# Designing a nanobody against a DUF86 protein

The surface this nanobody covers is largely helical, with an adjoining loop and a mixture of hydrophobic and charged side chains. It belongs to a DUF86 domain-containing protein from Kosmotogaceae. Every structure and binding verdict here comes from computation, not experiment.

Target sequence: MRPDNAEKHIEEILRLIGEIEGFLQGVSFDEFEHKRSINYSVLYALLLIGETVKKIPLSFRAMHPNIPWKEIAGMRDVLIHDYLETDLEIVWKTVQKSLPELKNELSKILNE

Starting nanobody: QVQLVETGGGLVQAGGSLRLSCAASGNTSSIDLFGWYRQAPGKQRELVAAIESDGETAYADSVQGRFTISRDNAKNAVYLQMNSLTPEDTAVYFCNAQLSAGGSLFGRALYWGQGTQVTVSS

Numbering runs sequentially along each chain, without an antibody scheme. Every substitution is in the binder, and each trial is compared with the baseline, the best design up to that point.

## CDR1 and the target's Leu58 and Ala62

Trial 1. Binder Leu33 only grazes target Leu58, so what does p.Leu33Phe do?

Result: Predicted binding is stronger, and Phe33 joins the baseline. The ring rests against target Leu58 and Ala62, probably covering nonpolar surface that leucine could hardly reach.

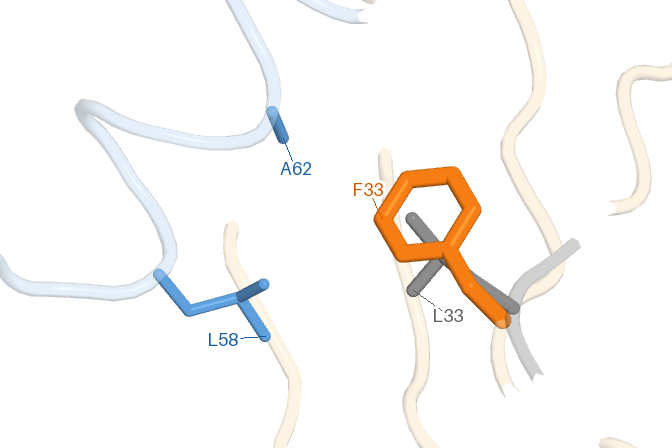
The p.Leu33Phe site beside target Leu58 and Ala62, with the old side chain gray, the new one orange and target residues blue. Here and below, any dashes link polar atoms that lie close in one sampled model; a bond that most other predictions lack is treated as absent in the text.

## CDR3 and CDR2

Trial 2. Binder Ser104 brushes target Ile90, Thr94 and Ser98. Does p.Ser104Gly matter?

Result: The substitution is expected to reduce affinity. Glycine makes no lasting contact, and binder Phe106 loses its hold on target Leu99. Added flexibility may unsettle the loop.

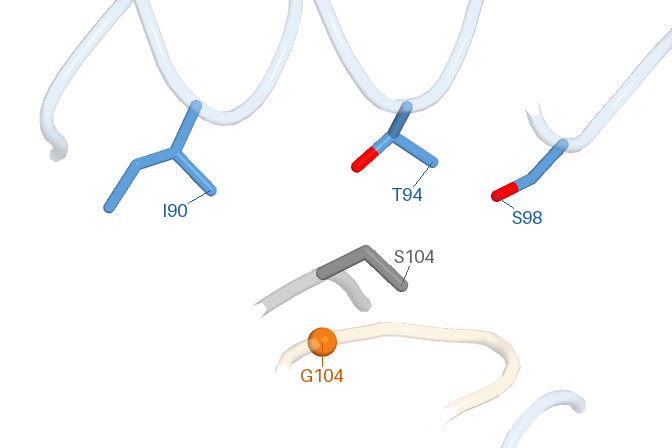
The p.Ser104Gly site with target Ile90, Thr94 and Ser98.

Trial 3. Binder Glu52 lies against target Leu58 and forms a salt bridge with Arg61, while binder Gln98 skims target Pro65. What follows from p.Glu52Leu with p.Gln98Arg?

Result: Predicted binding is far weaker. The binder cannot be placed reliably, and this trial alone cannot divide the blame.

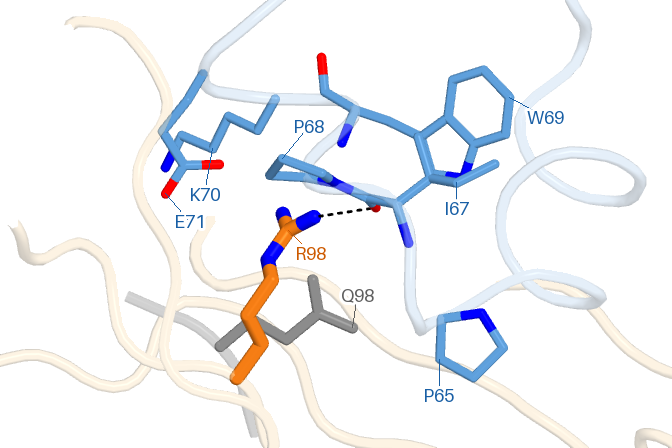
The p.Gln98Arg site with target Pro65, Pro68, Lys70 and Glu71.

Trial 4. Binder Asp54 has no persistent contact, and Ser104 lightly meets target Ile90, Thr94 and Ser98. How does p.Asp54Glu fare alongside p.Ser104Gly?

Result: The pair is predicted to be harmful. Glu54 finds no steady partner, Gly104 just brushes target Glu71, and binder Leu105 picks up target Glu71, Ile72 and Ser98. That rearrangement fits the idea that glycine loosens the loop.

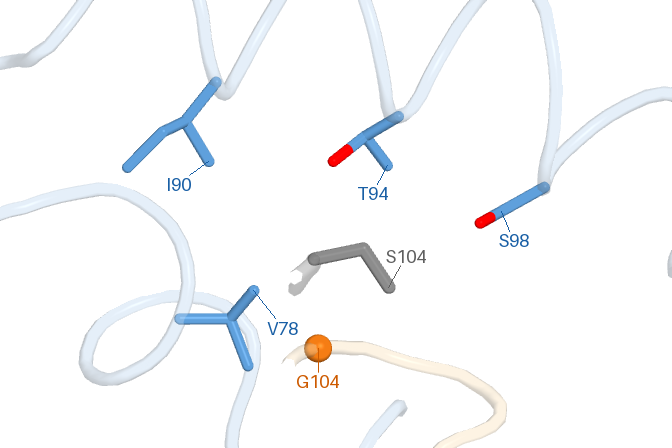
The p.Ser104Gly site with target Val78, Ile90, Thr94 and Ser98.

Trial 5. What about p.Gln98Arg alone, replacing the glutamine that skims target Pro65?

Result: Predicted binding is weaker. Arg98 hydrogen-bonds to the backbone of target Pro65 and Asn66 and leans on Pro68, but the binder shifts and its Ser100 loses a hydrogen bond to target Glu71. The new bonds apparently cost more than they return.

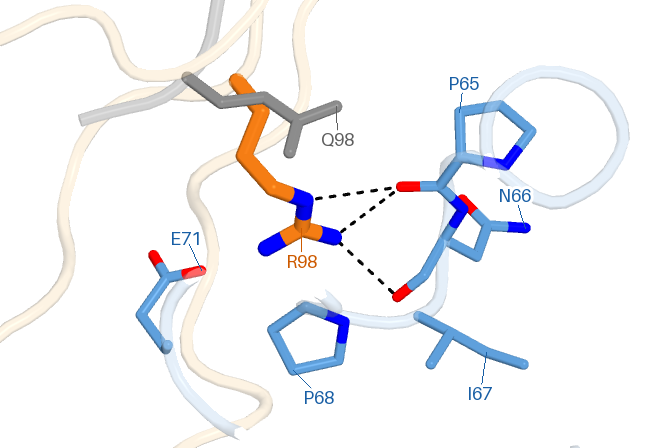
The p.Gln98Arg site with target Pro65, Asn66 and Pro68.

Trial 6. Binder Phe106 sits among target Pro68, Ile72, Met75, Thr94, Ser98, Leu99 and Leu102, and binder Glu52 touches target Leu58 and Arg61. What happens with p.Glu52Leu plus p.Phe106Trp?

Result: Together they are expected to enhance affinity, and both enter the baseline. Trp106 keeps phenylalanine's partners and adds target Leu46 and Glu71. Leu52 stays against target Leu58 but gives up the salt bridge. Elsewhere, binder Arg108 gains a salt bridge to target Glu71, and binder Phe33 lets go of Leu58. The larger ring plausibly fills a hydrophobic pocket better, though neither substitution can be credited separately.

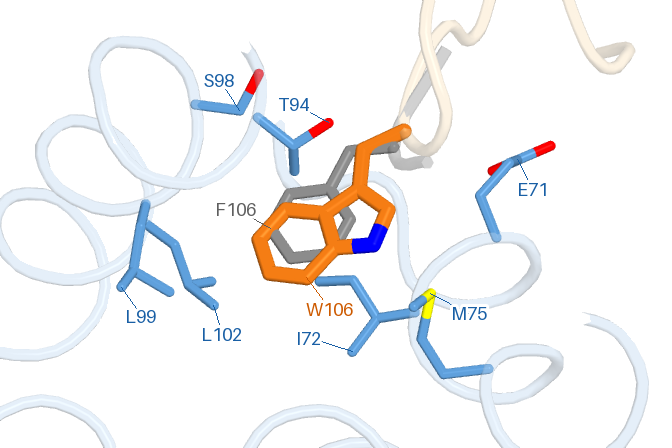
The p.Phe106Trp site with target Ile72, Met75, Leu99 and Leu102.

Trial 7. Binder Ala58 nestles against target Leu58 and Ser59. How does p.Ala58Val compare?

Result: It is predicted to be very harmful, leaving no trustworthy arrangement of the complex. A branched side chain may be too bulky here.

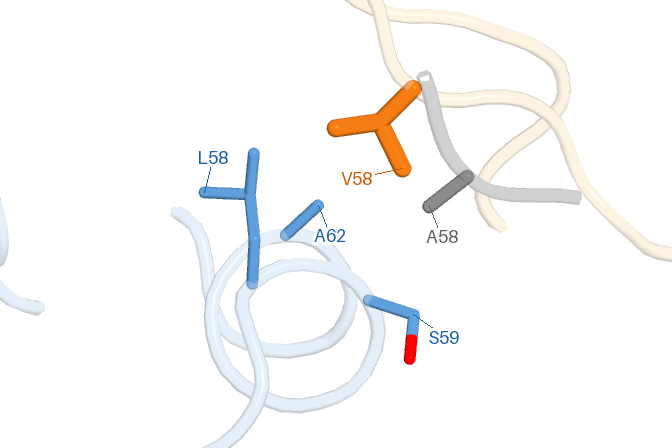
The p.Ala58Val site with target Leu58, Ser59 and Ala62.

## Around the target's Lys70 and Glu71

Trial 8. Binder Gly107 makes only glancing contact with target Glu71. What is the effect of p.Gly107Glu?

Result: Predicted binding is much weaker. Glu107 also just grazes Glu71, so the contacts explain little. Repulsion between acids, or a loop shape that needs glycine, could be responsible.

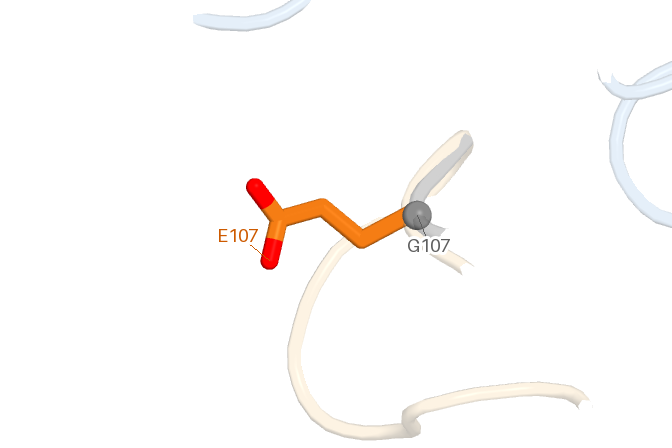
The p.Gly107Glu site, with no target residue close enough to be drawn.

Trial 9. Binder Asp32 rests on target Lys70 and forms a salt bridge with it, but also lies near the similarly charged Glu71. Where does p.Asp32Ser leave that balance?

Result: The substitution is expected to reduce affinity sharply. No dependable binding mode emerges, suggesting that the salt bridge outweighs the nearby repulsion.

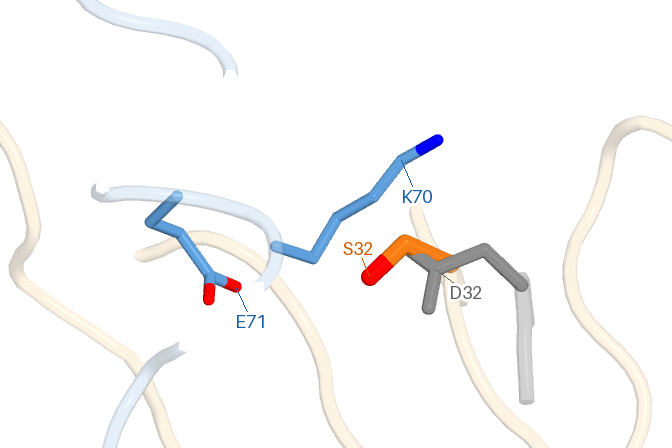
The p.Asp32Ser site with target Lys70 and Glu71.

Trial 10. Binder Arg108 lies across target Pro68 and Glu71, pairing with the latter's charge. What does p.Arg108Val bring?

Result: This is predicted to be very harmful. Val108 keeps Pro68 but loses Glu71. Although binder Leu105 gains a backbone hydrogen bond to target Thr94, that apparently cannot replace arginine's reach and charge.

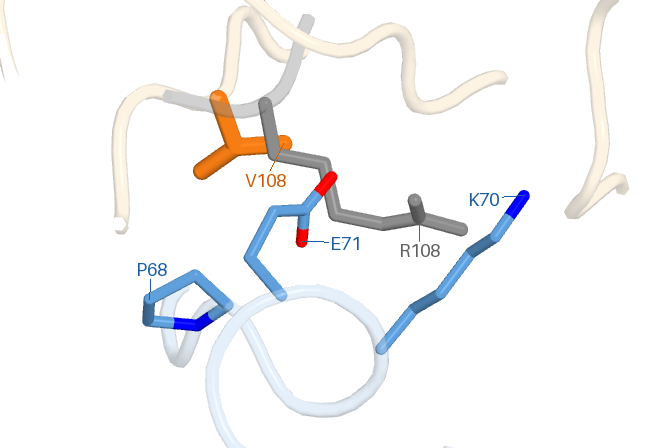
The p.Arg108Val site with target Pro68, Lys70 and Glu71.

Trial 11. How does p.Asp32Trp fare, putting a large ring where aspartate pairs with target Lys70?

Result: Predicted binding is far weaker, and the binder's position becomes uncertain. Tryptophan cannot form the salt bridge and may also crowd the site.

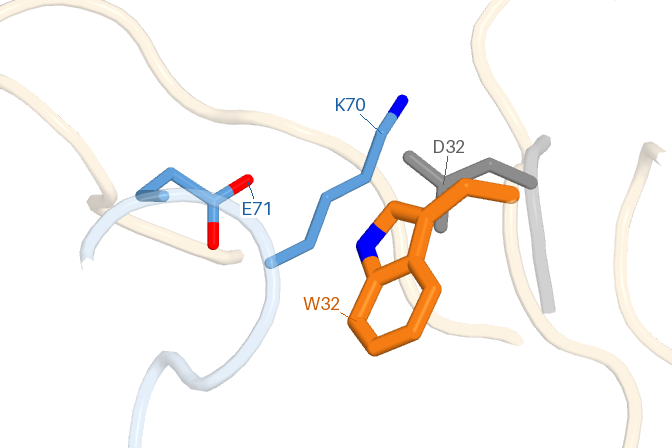
The p.Asp32Trp variant laid onto the baseline's pose, with target Lys70 and Glu71.

Trial 12. Binder Ser100 hydrogen-bonds to target Glu71, which binder Gly107 brushes. What comes of p.Ser100Phe with p.Gly107Asp?

Result: The combination is expected to reduce affinity greatly, and it yields no reliable placement. Losing the hydroxyl, adding an acid near Glu71, or both could be the cause.

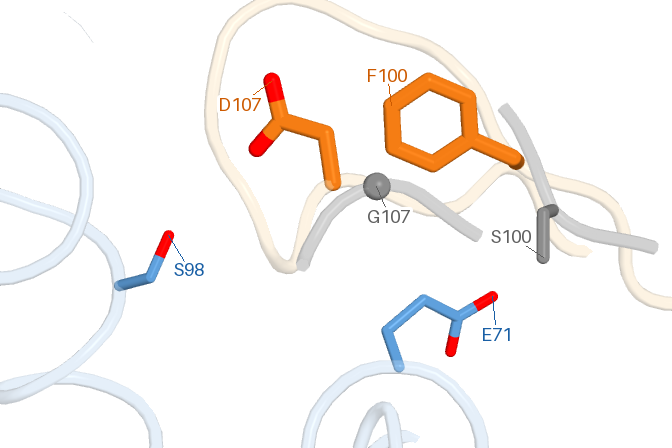
The p.Ser100Phe and p.Gly107Asp sites with target Glu71 and Ser98.

## Across the three binding loops

Trial 13. Binder Asp32 pairs with target Lys70, while binder Ala50 scarcely reaches target Ala62. What do p.Asp32Gln and p.Ala50Phe do together?

Result: They are predicted to be very harmful, with no convincing complex. Glutamine removes the charge and phenylalanine adds bulk, but their effects cannot be separated.

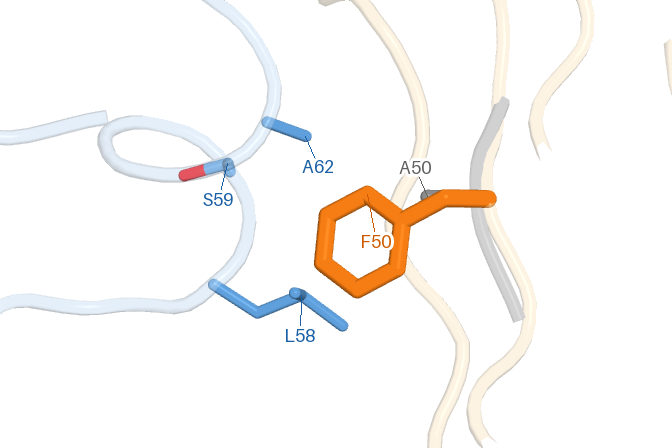
The p.Ala50Phe site laid onto the baseline's pose, with target Leu58, Ser59 and Ala62.

Trial 14. Binder Phe33 rests on target Ala62, next to the Asp32 salt bridge with target Lys70. How about p.Asp32Asn with p.Phe33Ser?

Result: Predicted binding is much weaker, and the binder finds no assured position. Asparagine keeps aspartate's shape without its charge, but the ring disappears too, so either loss might be responsible.

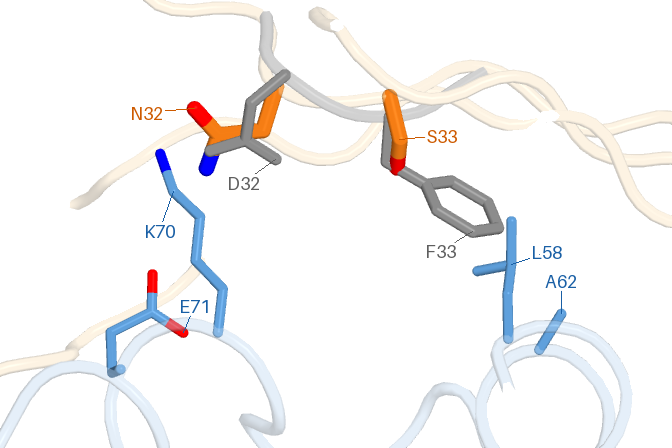
The p.Asp32Asn and p.Phe33Ser variant laid onto the baseline's pose, with target Leu58, Ala62, Lys70 and Glu71.

Trial 15. Binder Leu105 sits against target Met75, Val78 and Thr94. What does p.Leu105His change?

Result: A large reduction in affinity is expected, and the modelled placement is unreliable. A polar ring probably suits this mostly nonpolar patch poorly.

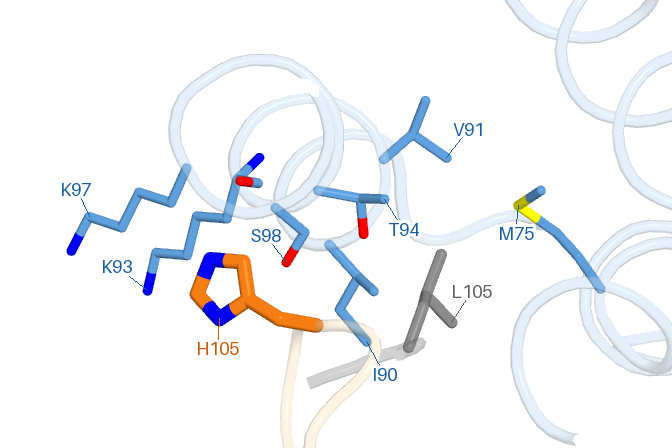
The p.Leu105His site with target Met75, Ile90 and Thr94.

Trial 16. What if p.Asp32Glu keeps the negative charge facing target Lys70 but lengthens the side chain?

Result: It is predicted to be very harmful, with no credible docking arrangement. Charge alone seems insufficient: aspartate's shorter reach may be what pairs it with Lys70 while limiting repulsion from target Glu71.

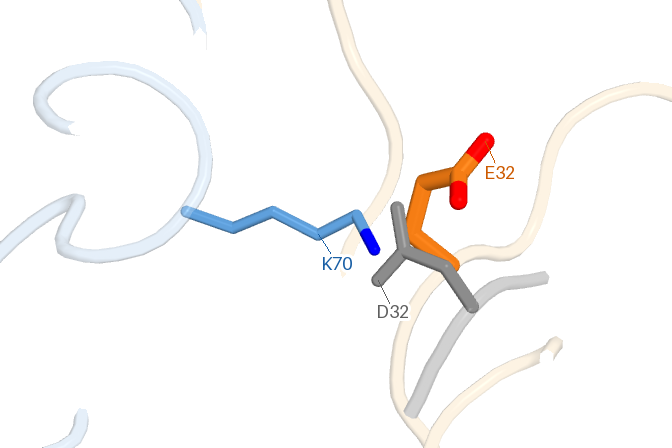
The p.Asp32Glu site with target Lys70.

Trial 17. How does p.Arg108Tyr compare with the arginine that covers target Pro68 and forms a salt bridge with Glu71?

Result: Predicted binding is far weaker. Tyr108 hydrogen-bonds to the backbone of target Pro65 and Asn66 and lies against Asn66, Ile67 and Pro68. However, the Glu71 salt bridge is gone, as is the one between binder Asp32 and target Lys70. As with valine, neutral contacts seem a poor exchange for the positive charge.

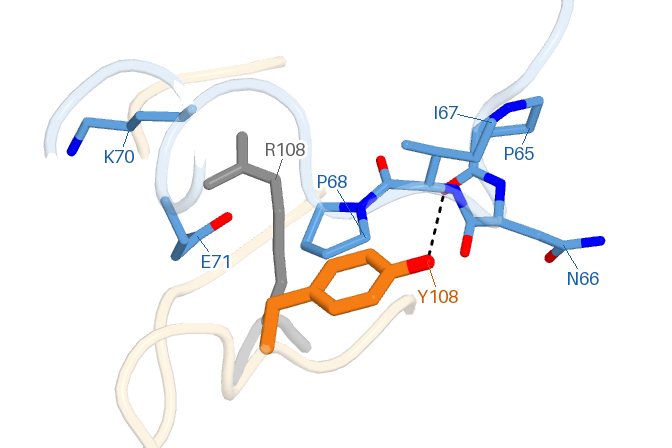
The p.Arg108Tyr site with target Pro65, Asn66, Pro68 and Glu71.

## The whole interface

The best design is the baseline from trial 6, carrying p.Leu33Phe, p.Glu52Leu and p.Phe106Trp. Its predicted binding is far stronger than the starting nanobody's, and its interface is modelled with confidence.

Final sequence: QVQLVETGGGLVQAGGSLRLSCAASGNTSSIDFFGWYRQAPGKQRELVAAILSDGETAYADSVQGRFTISRDNAKNAVYLQMNSLTPEDTAVYFCNAQLSAGGSLWGRALYWGQGTQVTVSS

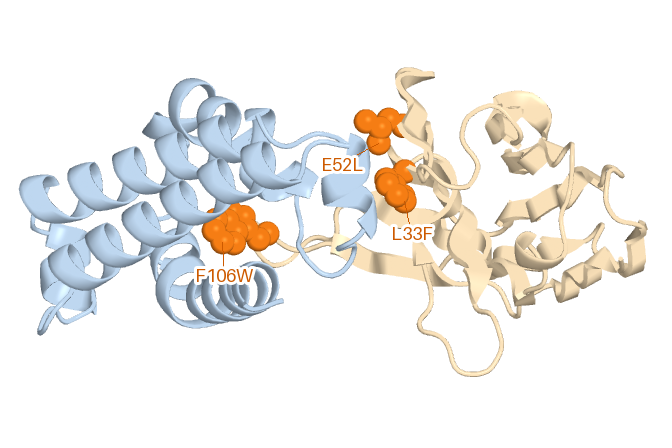
The final complex, with the target pale blue, the binder pale orange and the side chains that differ from the start as orange spheres.

The predictions favor a hydrophobic anchor in CDR3: a large aromatic at binder position 106, among target Ile72, Met75, Leu99 and Leu102, with leucine beside it at 105. At the target's Leu58 and Ala62, they favor binder Phe33 and a small Ala58. Binder Leu52 fits there too, though its benefit is seen only together with Trp106.

The charged patch appears to need precise partners: binder Asp32 for target Lys70, and binder Arg108 for target Glu71, which also accepts a hydrogen bond from binder Ser100. The predictions argue against replacing Asp32, even with glutamate, and against neutral residues at binder position 108. They also disfavor glycine at binder position 104, an acid at 107, histidine at 105, valine at 58 and arginine at 98.